Replacements in a minibinder against a bacterial DinB-like protein

The starting design is a helical minibinder of 71 residues, modelled against a bacterial DinB-like domain-containing protein.

Target: MKIASEKLIQDLVERTRININQVKKFNSLSVEILNQKPGSEKWSILECIEHLNLYGDFYIPEISRSIGKSKTESNATFKSGFLGNYFAKTMLPKEKLNKMKTFKDKNPIGSSLDKTTLQRFLTQQVQLLDLLEKAKMVDLNKTKTAISISKWIKLKLGDTFRVVIYHNDRHMVQANKILQ

Starting design: QKEKEKKREEEIIKLLAKVWDVDEEDIKGMVKEVKEDLPNKSTIQILKILYEVGPDENGNPEYDKLVKLLQ

The two are predicted to dock like this:
């Protein structure tokens, strides 16, 4: 995938702002509704959002460090990497194994999540908007980040933003469907 | 010996492409990208890294063949 860097950042900012607004709407719902599971093995709204918070816990500091140490200049064009494009489309498949361990350990805790989960997400999204603004000043192709599922592989910054934000979109859709 | 190892690598690439649901050229492109960042890793080592980060296809017979070839 090849795209103007400005257009990619603009799209990702818009997606992030939409997700912020959706979570602000969740904040008006009762904790009981927010914790309601649509089935025995399905996530509540708060579990969907906490899942996104765990992703952000890794990627927000990693993106910040990579931008901060980048010695590159802005590039008008972003060209997705082979791995980065695959992961942006599929949302890092191996994370399921790590999440199964984490969710198994946190399932009793997850059933008692509260609205601070929503506030944690909103705080992360404001940080993500700031990082997207700072990313305008570096090369989205040459600035690279680590990923949570391998110590060996790094992705282009543009693809890492796509992975994180498309993953936010996916679980936001899932969370909204619980209300319908 | 070199031909046997190249044939093993080609079979692993073919199986990864099926498990990942992509073209073989995509897997080759991934190998090239990782090699640029890890120039001291062999092709087979890079293919093992790709296997480790790829889809978990429990019960898929193509996945079982892939696991054996990487042993």
């Amino acid at each position: 995938m090849k795209i103007a860097s400005e257009k990619l950042i603009q799209d990702l900012v818009e997606r992030t702002r939409i997700n912020i607004n959706q979570v602000k709407k969740f904040n008006s719902l009762s904790v009981e509704i927010l914790n309601q599971k649509p089935g025995s093995e399905k996530w509540s709204i708060l579990e969907c959002i906490e899942h996104l918070n765990l992703y952000g816990d890794f990627y927000i500091p990693e993106i910040s460090r990579s931008i901060g140490k980048s010695k590159t200049e802005s590039n008008a064009t972003f060209k997705s990497g082979f791995l980065g494009n695959y992961f942006a489309k599929t949302m890092l498949p191996k994370e399921k194994l790590n999440k199964m361990k984490t969710f198994k350990d946190k399932n009793p805790i997850g059933s008692s999540l509260d609205k601070t989960t929503l506030q944690r997400f909103l705080t992360q999204q404001v940080q993500l908007l700031d990082l997207l603004e700072k990313a305008k000043m570096v090369d989205l192709n040459k600035t690279k980040t680590a990923i949570s599922i391998s110590k060996w592989i790094k992705l282009k910054l543009g693809d890492t933003f796509r992975v994180v934000i498309y993953h936010n979109d996916r679980h936001m859709v899932q969370a909204n469907k619980i209300l319908q | 010996q070199k031909e046997k190892e190249k044939k093993r690598e080609e079979e692993i690439i073919k199986l990864l492409a099926k498990v990942w649901d992509v073209d073989e050229e995509d897997i080759k492109g991934m190998v090239k990208e990782v090699k640029e960042d890890l120039p001291n890793k062999s092709t087979i080592q890079i293919l093992k890294i790709l296997y480790e980060v790829g889809p978990d296809e429990n019960g898929n017979p193509e996945y079982d063949k892939l696991v054996k070839l990487l042993q």

The binder sits across two patches. Its Trp20, Val22, Met30, Glu33, Leu50 and Pro55 gather around the target's Phe82, Leu83 and Tyr86, on a helix. Its Leu38, Lys41 and Ile49 meet the target loop carrying Trp152 and Ile153, while its Val53 spans both patches and its Asp37 pairs with target Lys144. All structures and outcomes here are computed, and none has been confirmed by experiment. Each round alters the template, meaning the best design so far, and is judged against it.

We begin with K41L, at a loop lysine that lies against target Trp152. In the modelled complex, the variant binds less favorably than the template. Leucine only grazes the indole, so lysine's longer chain probably covers the ring better.

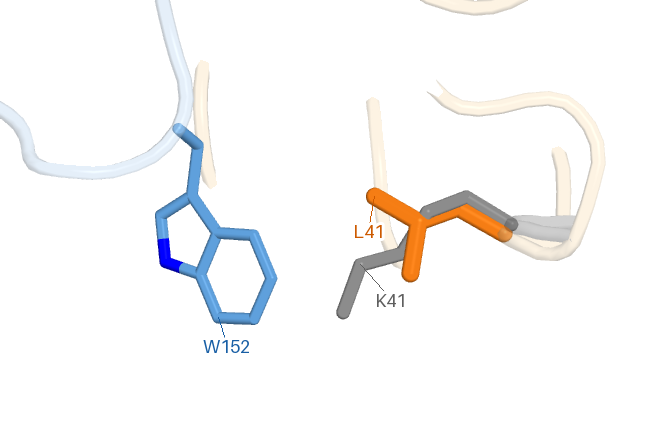
K41L beside target Trp152, with the old side chain gray, the new one orange and target residues blue. Each close-up shows one of several predicted models, with close polar atoms joined by dashes; the discussion ignores those that don't recur across predictions.

D37N alters the helix 2 aspartate that forms the salt bridge to target Lys144. The predicted effect on binding is strongly detrimental, and no reliable pose emerges. Asparagine keeps the size but drops the charge, which suggests that the ion pair helps hold the binder in place.

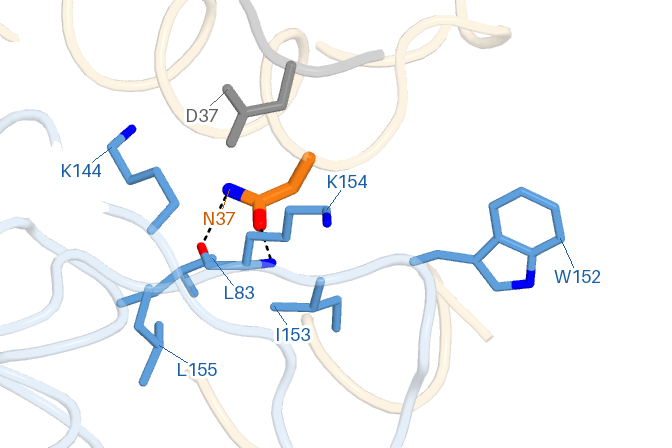
D37N near target Lys144, Trp152 and Lys154.

P55E replaces a loop proline resting on target Tyr86. Following this replacement, the complex is predicted to be much less stable, with no dependable placement of the binder. Proline may both stiffen the loop and offer the tyrosine a nonpolar face, and glutamate would do neither well.

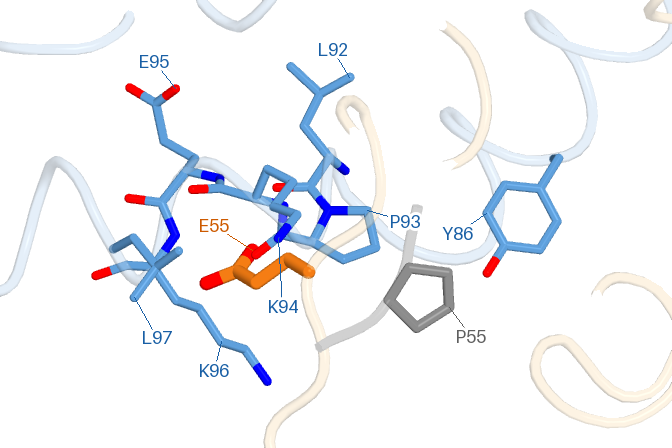
P55E laid onto the template's pose, near target Tyr86 and Lys94.

D26R changes a helix 2 aspartate that just brushes target Phe82. The variant's affinity is estimated to be far below the template's. The binder docks differently, and its Arg26 finds no lasting partner. So light an original contact does not explain the loss.

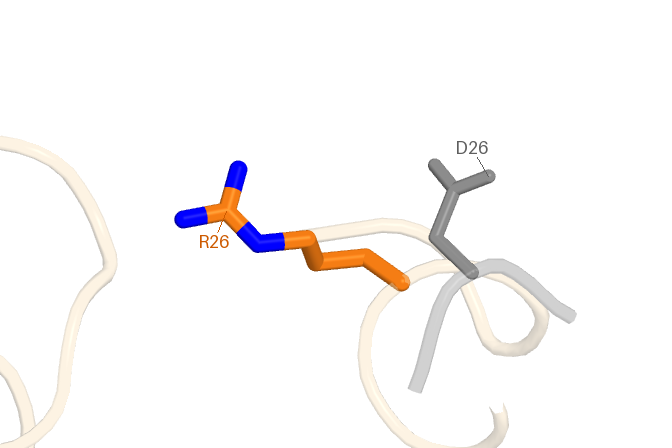
D26R with the template laid onto the new pose and no target residue close enough to draw.

Next come E33R, D37L, I49L and G54N together. Glu33 lies on target Gly81 and Phe82 and hydrogen-bonds to the latter's backbone, Asp37 holds the salt bridge, Ile49 contacts target Trp152 and Ile153, and Gly54 has no regular partner. In simulation, this variant binds far less favorably than the template, and its pose is uncertain. Losing the charge at 37 could suffice, given D37N, but the replacements cannot be separated.

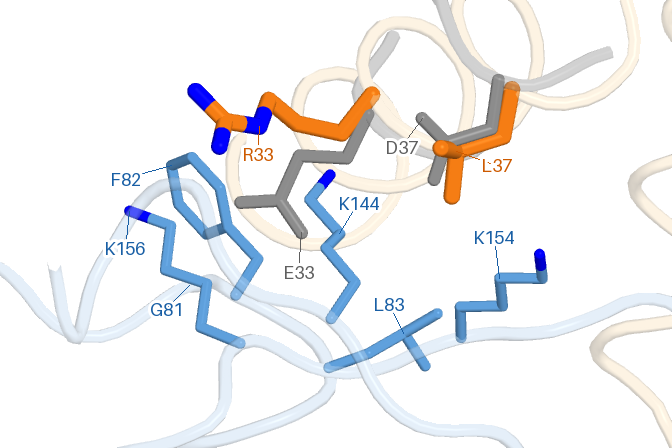
E33R and D37L laid onto the template's pose, near target Phe82 and Lys144.

Another round combines D26E, G29A, E33Y and I49V. Asp26 and Gly29 skim target Phe82, Glu33 bonds to its backbone, and Ile49 sits on the target's Trp152 loop. The computed effect on binding is severely detrimental, leaving no trustworthy pose. Removing the carboxylate at 33 and shortening residue 49 might weaken both patches at once.

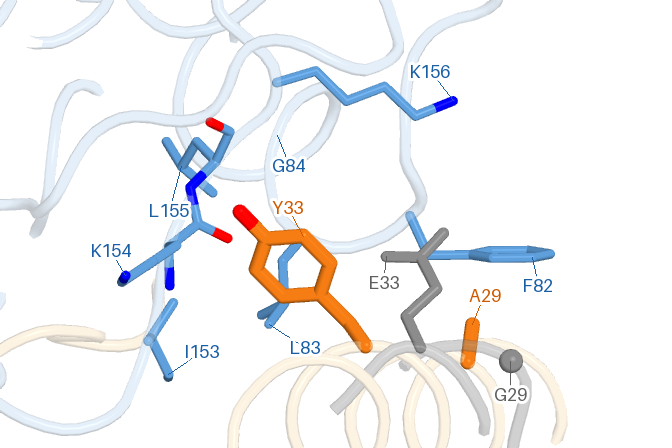
E33Y and G29A laid onto the template's pose, near target Phe82 and Leu83.

W20F changes the helix 1 tryptophan that touches target Leu83 and Tyr86. With this replacement, the modelled complex is more stable, and the variant becomes the template. Phe20 keeps Tyr86 but gives up Leu83. The smaller ring may fit more comfortably, although the contacts alone do not account for the gain.

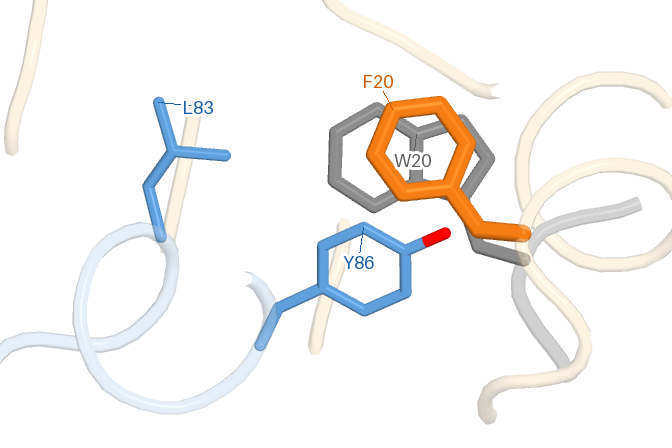
W20F beside target Leu83 and Tyr86.

D26K, G29L, E33H and L50E follow. Asp26 and Gly29 sit at the edge of target Phe82, Glu33 now bonds to the backbone of both Phe82 and Leu83, and Leu50 rests on that same Leu83. The estimated affinity is much lower than the template's, and the binder cannot be placed with confidence. A charge against the target's leucine and the loss of Glu33 are both plausible causes.

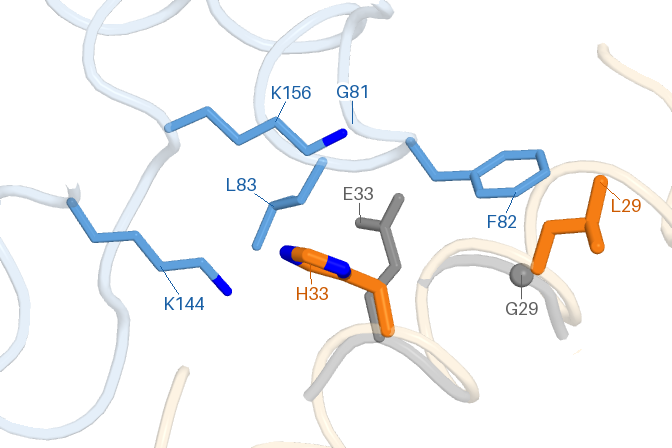
E33H and G29L laid onto the template's pose, near target Gly81, Phe82 and Leu83.

The next set is L38N, I44L, N58K and K65E. Leu38 leans on target Trp152, while the other three make no persistent contact. In the predicted complex, the variant binds more favorably than the template, and all four replacements carry forward. Asn38 stays against Trp152 and adds a hydrogen bond to its backbone, and the other three remain off the target. Elsewhere, binder Asp26 settles onto Phe82, binder Tyr51 gains a backbone hydrogen bond with Lys101, and Val53 takes over from Val34 against target Ile153. An amide suits a loop with exposed backbone, but Asn38 cannot be credited alone.

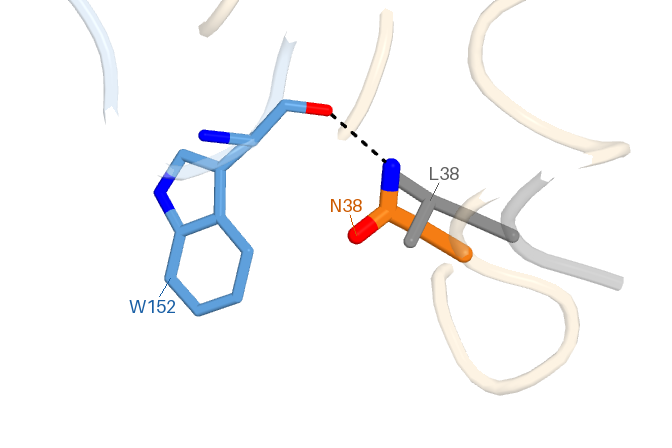
L38N beside target Trp152.

D26Q, K41I, I49R and E52D are then tried together. Asp26 contacts target Phe82, Lys41 and Ile49 share target Trp152, Ile49 also meets Ile153, and Glu52 grazes target Lys101. The predicted effect on binding is very unfavorable. Gln26 and Ile41 keep their partners, but Arg49 only skims target Ser150 and Ile153, and Asp52 loses touch. Trading hydrophobic packing at 49 for a charged side chain seems the likeliest cost.

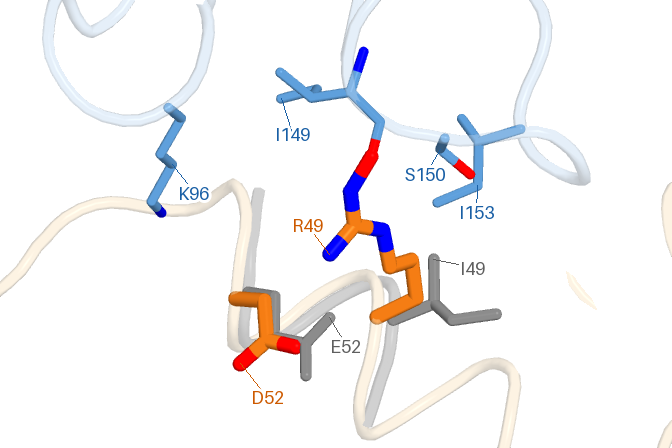
I49R and E52D near target Ser150 and Ile153, with the template laid onto the new pose.

Then come M30Q, E36P, Y51R and V53Y. Met30 covers target Phe82, Leu83 and Tyr86, Glu36 has no partner, Tyr51 bonds to target Lys101, and Val53 meets target Phe87, Ile149 and Ile153. After these replacements, the computed complex is far less stable. The pose shifts, drawing binder Phe20, Val22 and Ile27 onto Phe82 as Asp26 leaves it and Glu33 loses its bond there. Gln30 bonds to the target backbone at Leu83 and Lys154 but abandons Tyr86, Arg51 disengages, and Tyr53 lies on target Phe103 and Ile149. The new contacts apparently cannot replace the old packing, and Pro36, though off the target, may distort helix 2.

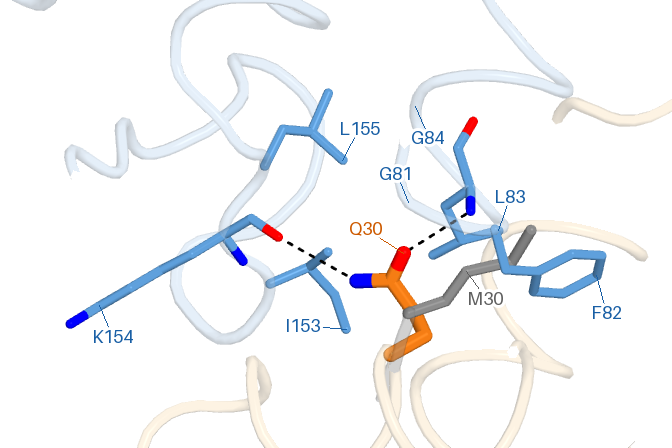
M30Q near target Phe82, Leu83 and Lys154, with the template laid onto the new pose.

N40Q lengthens a loop residue that has no lasting contact with the target. The variant's affinity is estimated to be close to the template's, and the template stands. Gln40 also stays clear, so the extra methylene presumably has nothing to act on.

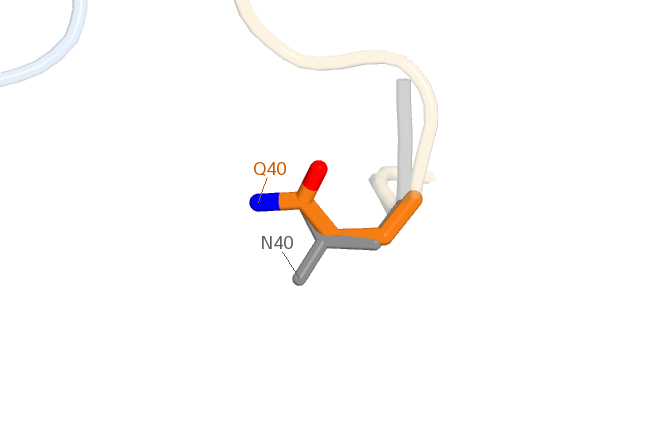
N40Q, with no target residue close enough to draw.

E33R, N38H, L50F and Y63F make up another round. Glu33 and Asn38 bond to target backbone, Leu50 touches target Leu83, and Tyr63 hydrogen-bonds to target Lys101. In the model, the variant binds much less favorably than the template and finds no convincing pose. Several hydrogen bonds are put at risk while residue 50 grows bulkier, and any of these could be responsible.

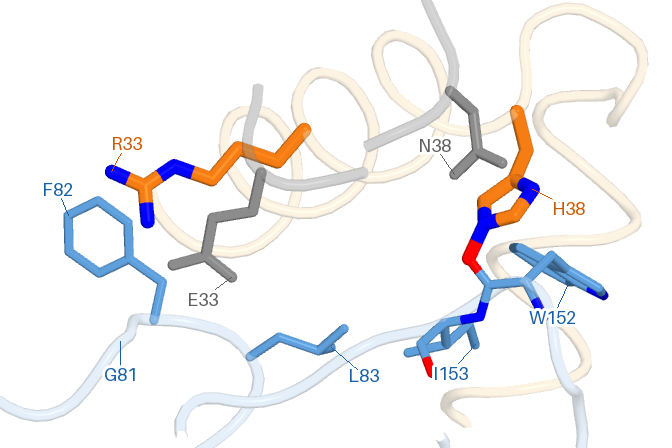
E33R and N38H near target Phe82, Leu83 and Trp152.

K32A trims a helix 2 lysine that does not engage the target. The predicted effect on binding is about neutral, and the replacement is not kept. Ala32 makes no contact either. Binder Asp26 slips off target Phe82, which suggests that this packing contributes little.

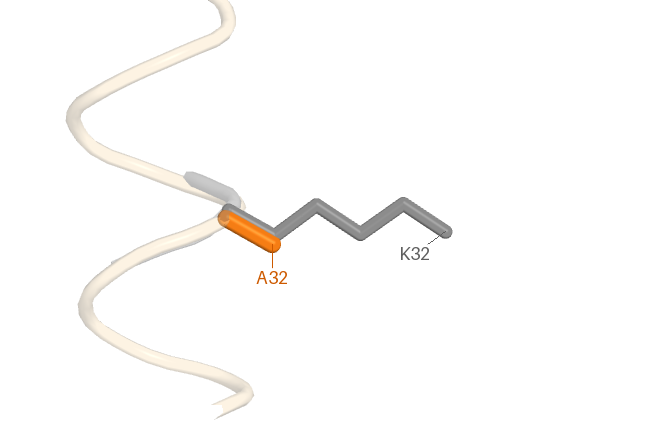
K32A, with no target residue close enough to draw.

E33M, K41Y, Y51L and E57I arrive together. Glu33 holds the target backbone at Phe82 and Leu83, Lys41 lies on target Trp152, Tyr51 bonds to target Lys101, and Glu57 brushes target Lys99. With these in place, the complex is predicted to be much less stable, and its arrangement is unresolved. Methionine cannot reproduce the carboxylate's hydrogen bonds, a plausible though unisolated cause.

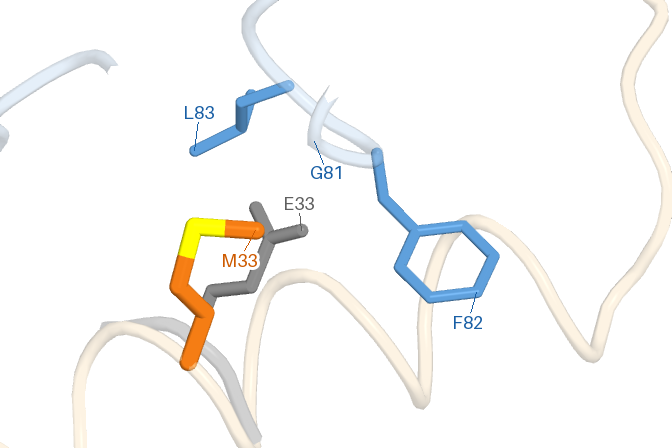
E33M laid onto the template's pose, near target Gly81, Phe82 and Leu83.

Now take D21S, K41Y, V53Y and P55K. Asp21 has no partner, Lys41 meets target Trp152, Val53 sits among target Phe87, Ile149 and Ile153, and Pro55 lightly touches target Tyr86 and the stretch from Lys99 to Lys101. The estimated affinity falls well below the template's. Ser21 stays clear, Tyr41 adds a hydrogen bond to Trp152, and Tyr53 adds packing on target Ser150 and a bond to the Ile149 backbone. However, Lys55 grazes only Tyr86, binder Ile49 leaves Ile153, and binder Tyr51 and Asp56 lose their backbone bonds to Lys101 and Lys99. A bulkier residue 53 or the missing proline may displace this segment.

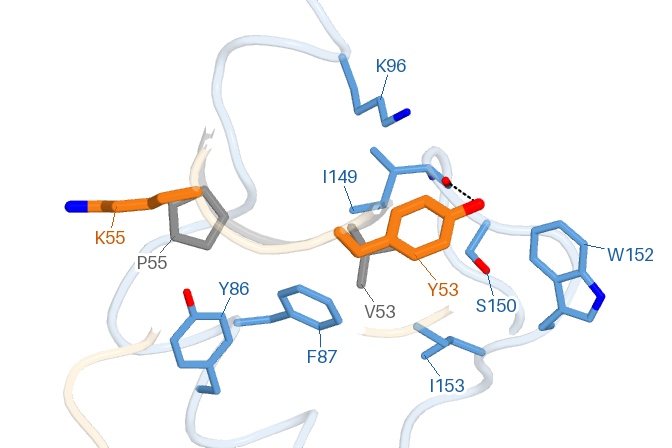
V53Y and P55K near target Tyr86, Phe87 and Ile149.

The best design overall carries W20F, L38N, I44L, N58K and K65E. It is predicted to bind better than the start, with a confidently modelled interface.

Final design: QKEKEKKREEEIIKLLAKVFDVDEEDIKGMVKEVKEDNPNKSTLQILKILYEVGPDEKGNPEYDELVKLLQ

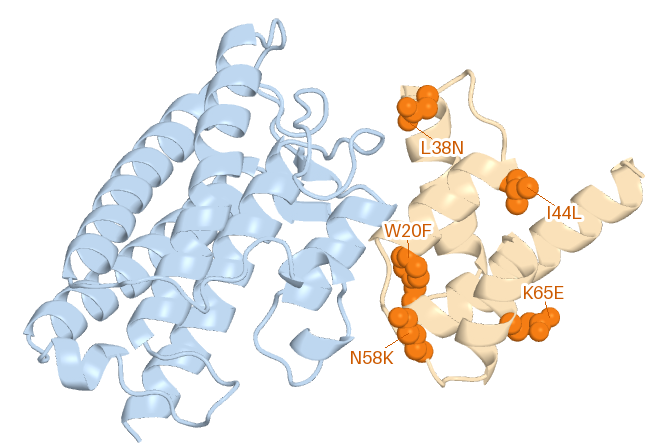
The final complex, with the target pale blue, the binder pale orange and the side chains that differ from the start as orange spheres.

The predictions favor nonpolar cover for both target patches. On the Phe82 to Phe87 helix, that means binder Phe20 rather than tryptophan, along with Val22, Met30 and Leu50. On the Ile149 to Ile153 loop, it means binder Ile49, a compact Val53 and the long chain of Lys41. Around this packing they favor well-placed polar groups: acidic Asp37 for target Lys144, Glu33 for the backbone of Phe82 and Leu83, and probably Asn38 for that of Trp152. Binder Tyr51, Asp56 and Tyr63 secure the target's Lys99 to Lys101 stretch.

The clearest things to avoid are neutralizing Asp37, putting glutamate in place of Pro55 or arginine at 26, and, less severely, leucine at 41. Replacing Glu33, charging 49 or 50 and enlarging 53 also look unfavorable, though these were only tried in combinations. Binder positions 32 and 40 tolerate the modest changes tried, with no predicted gain.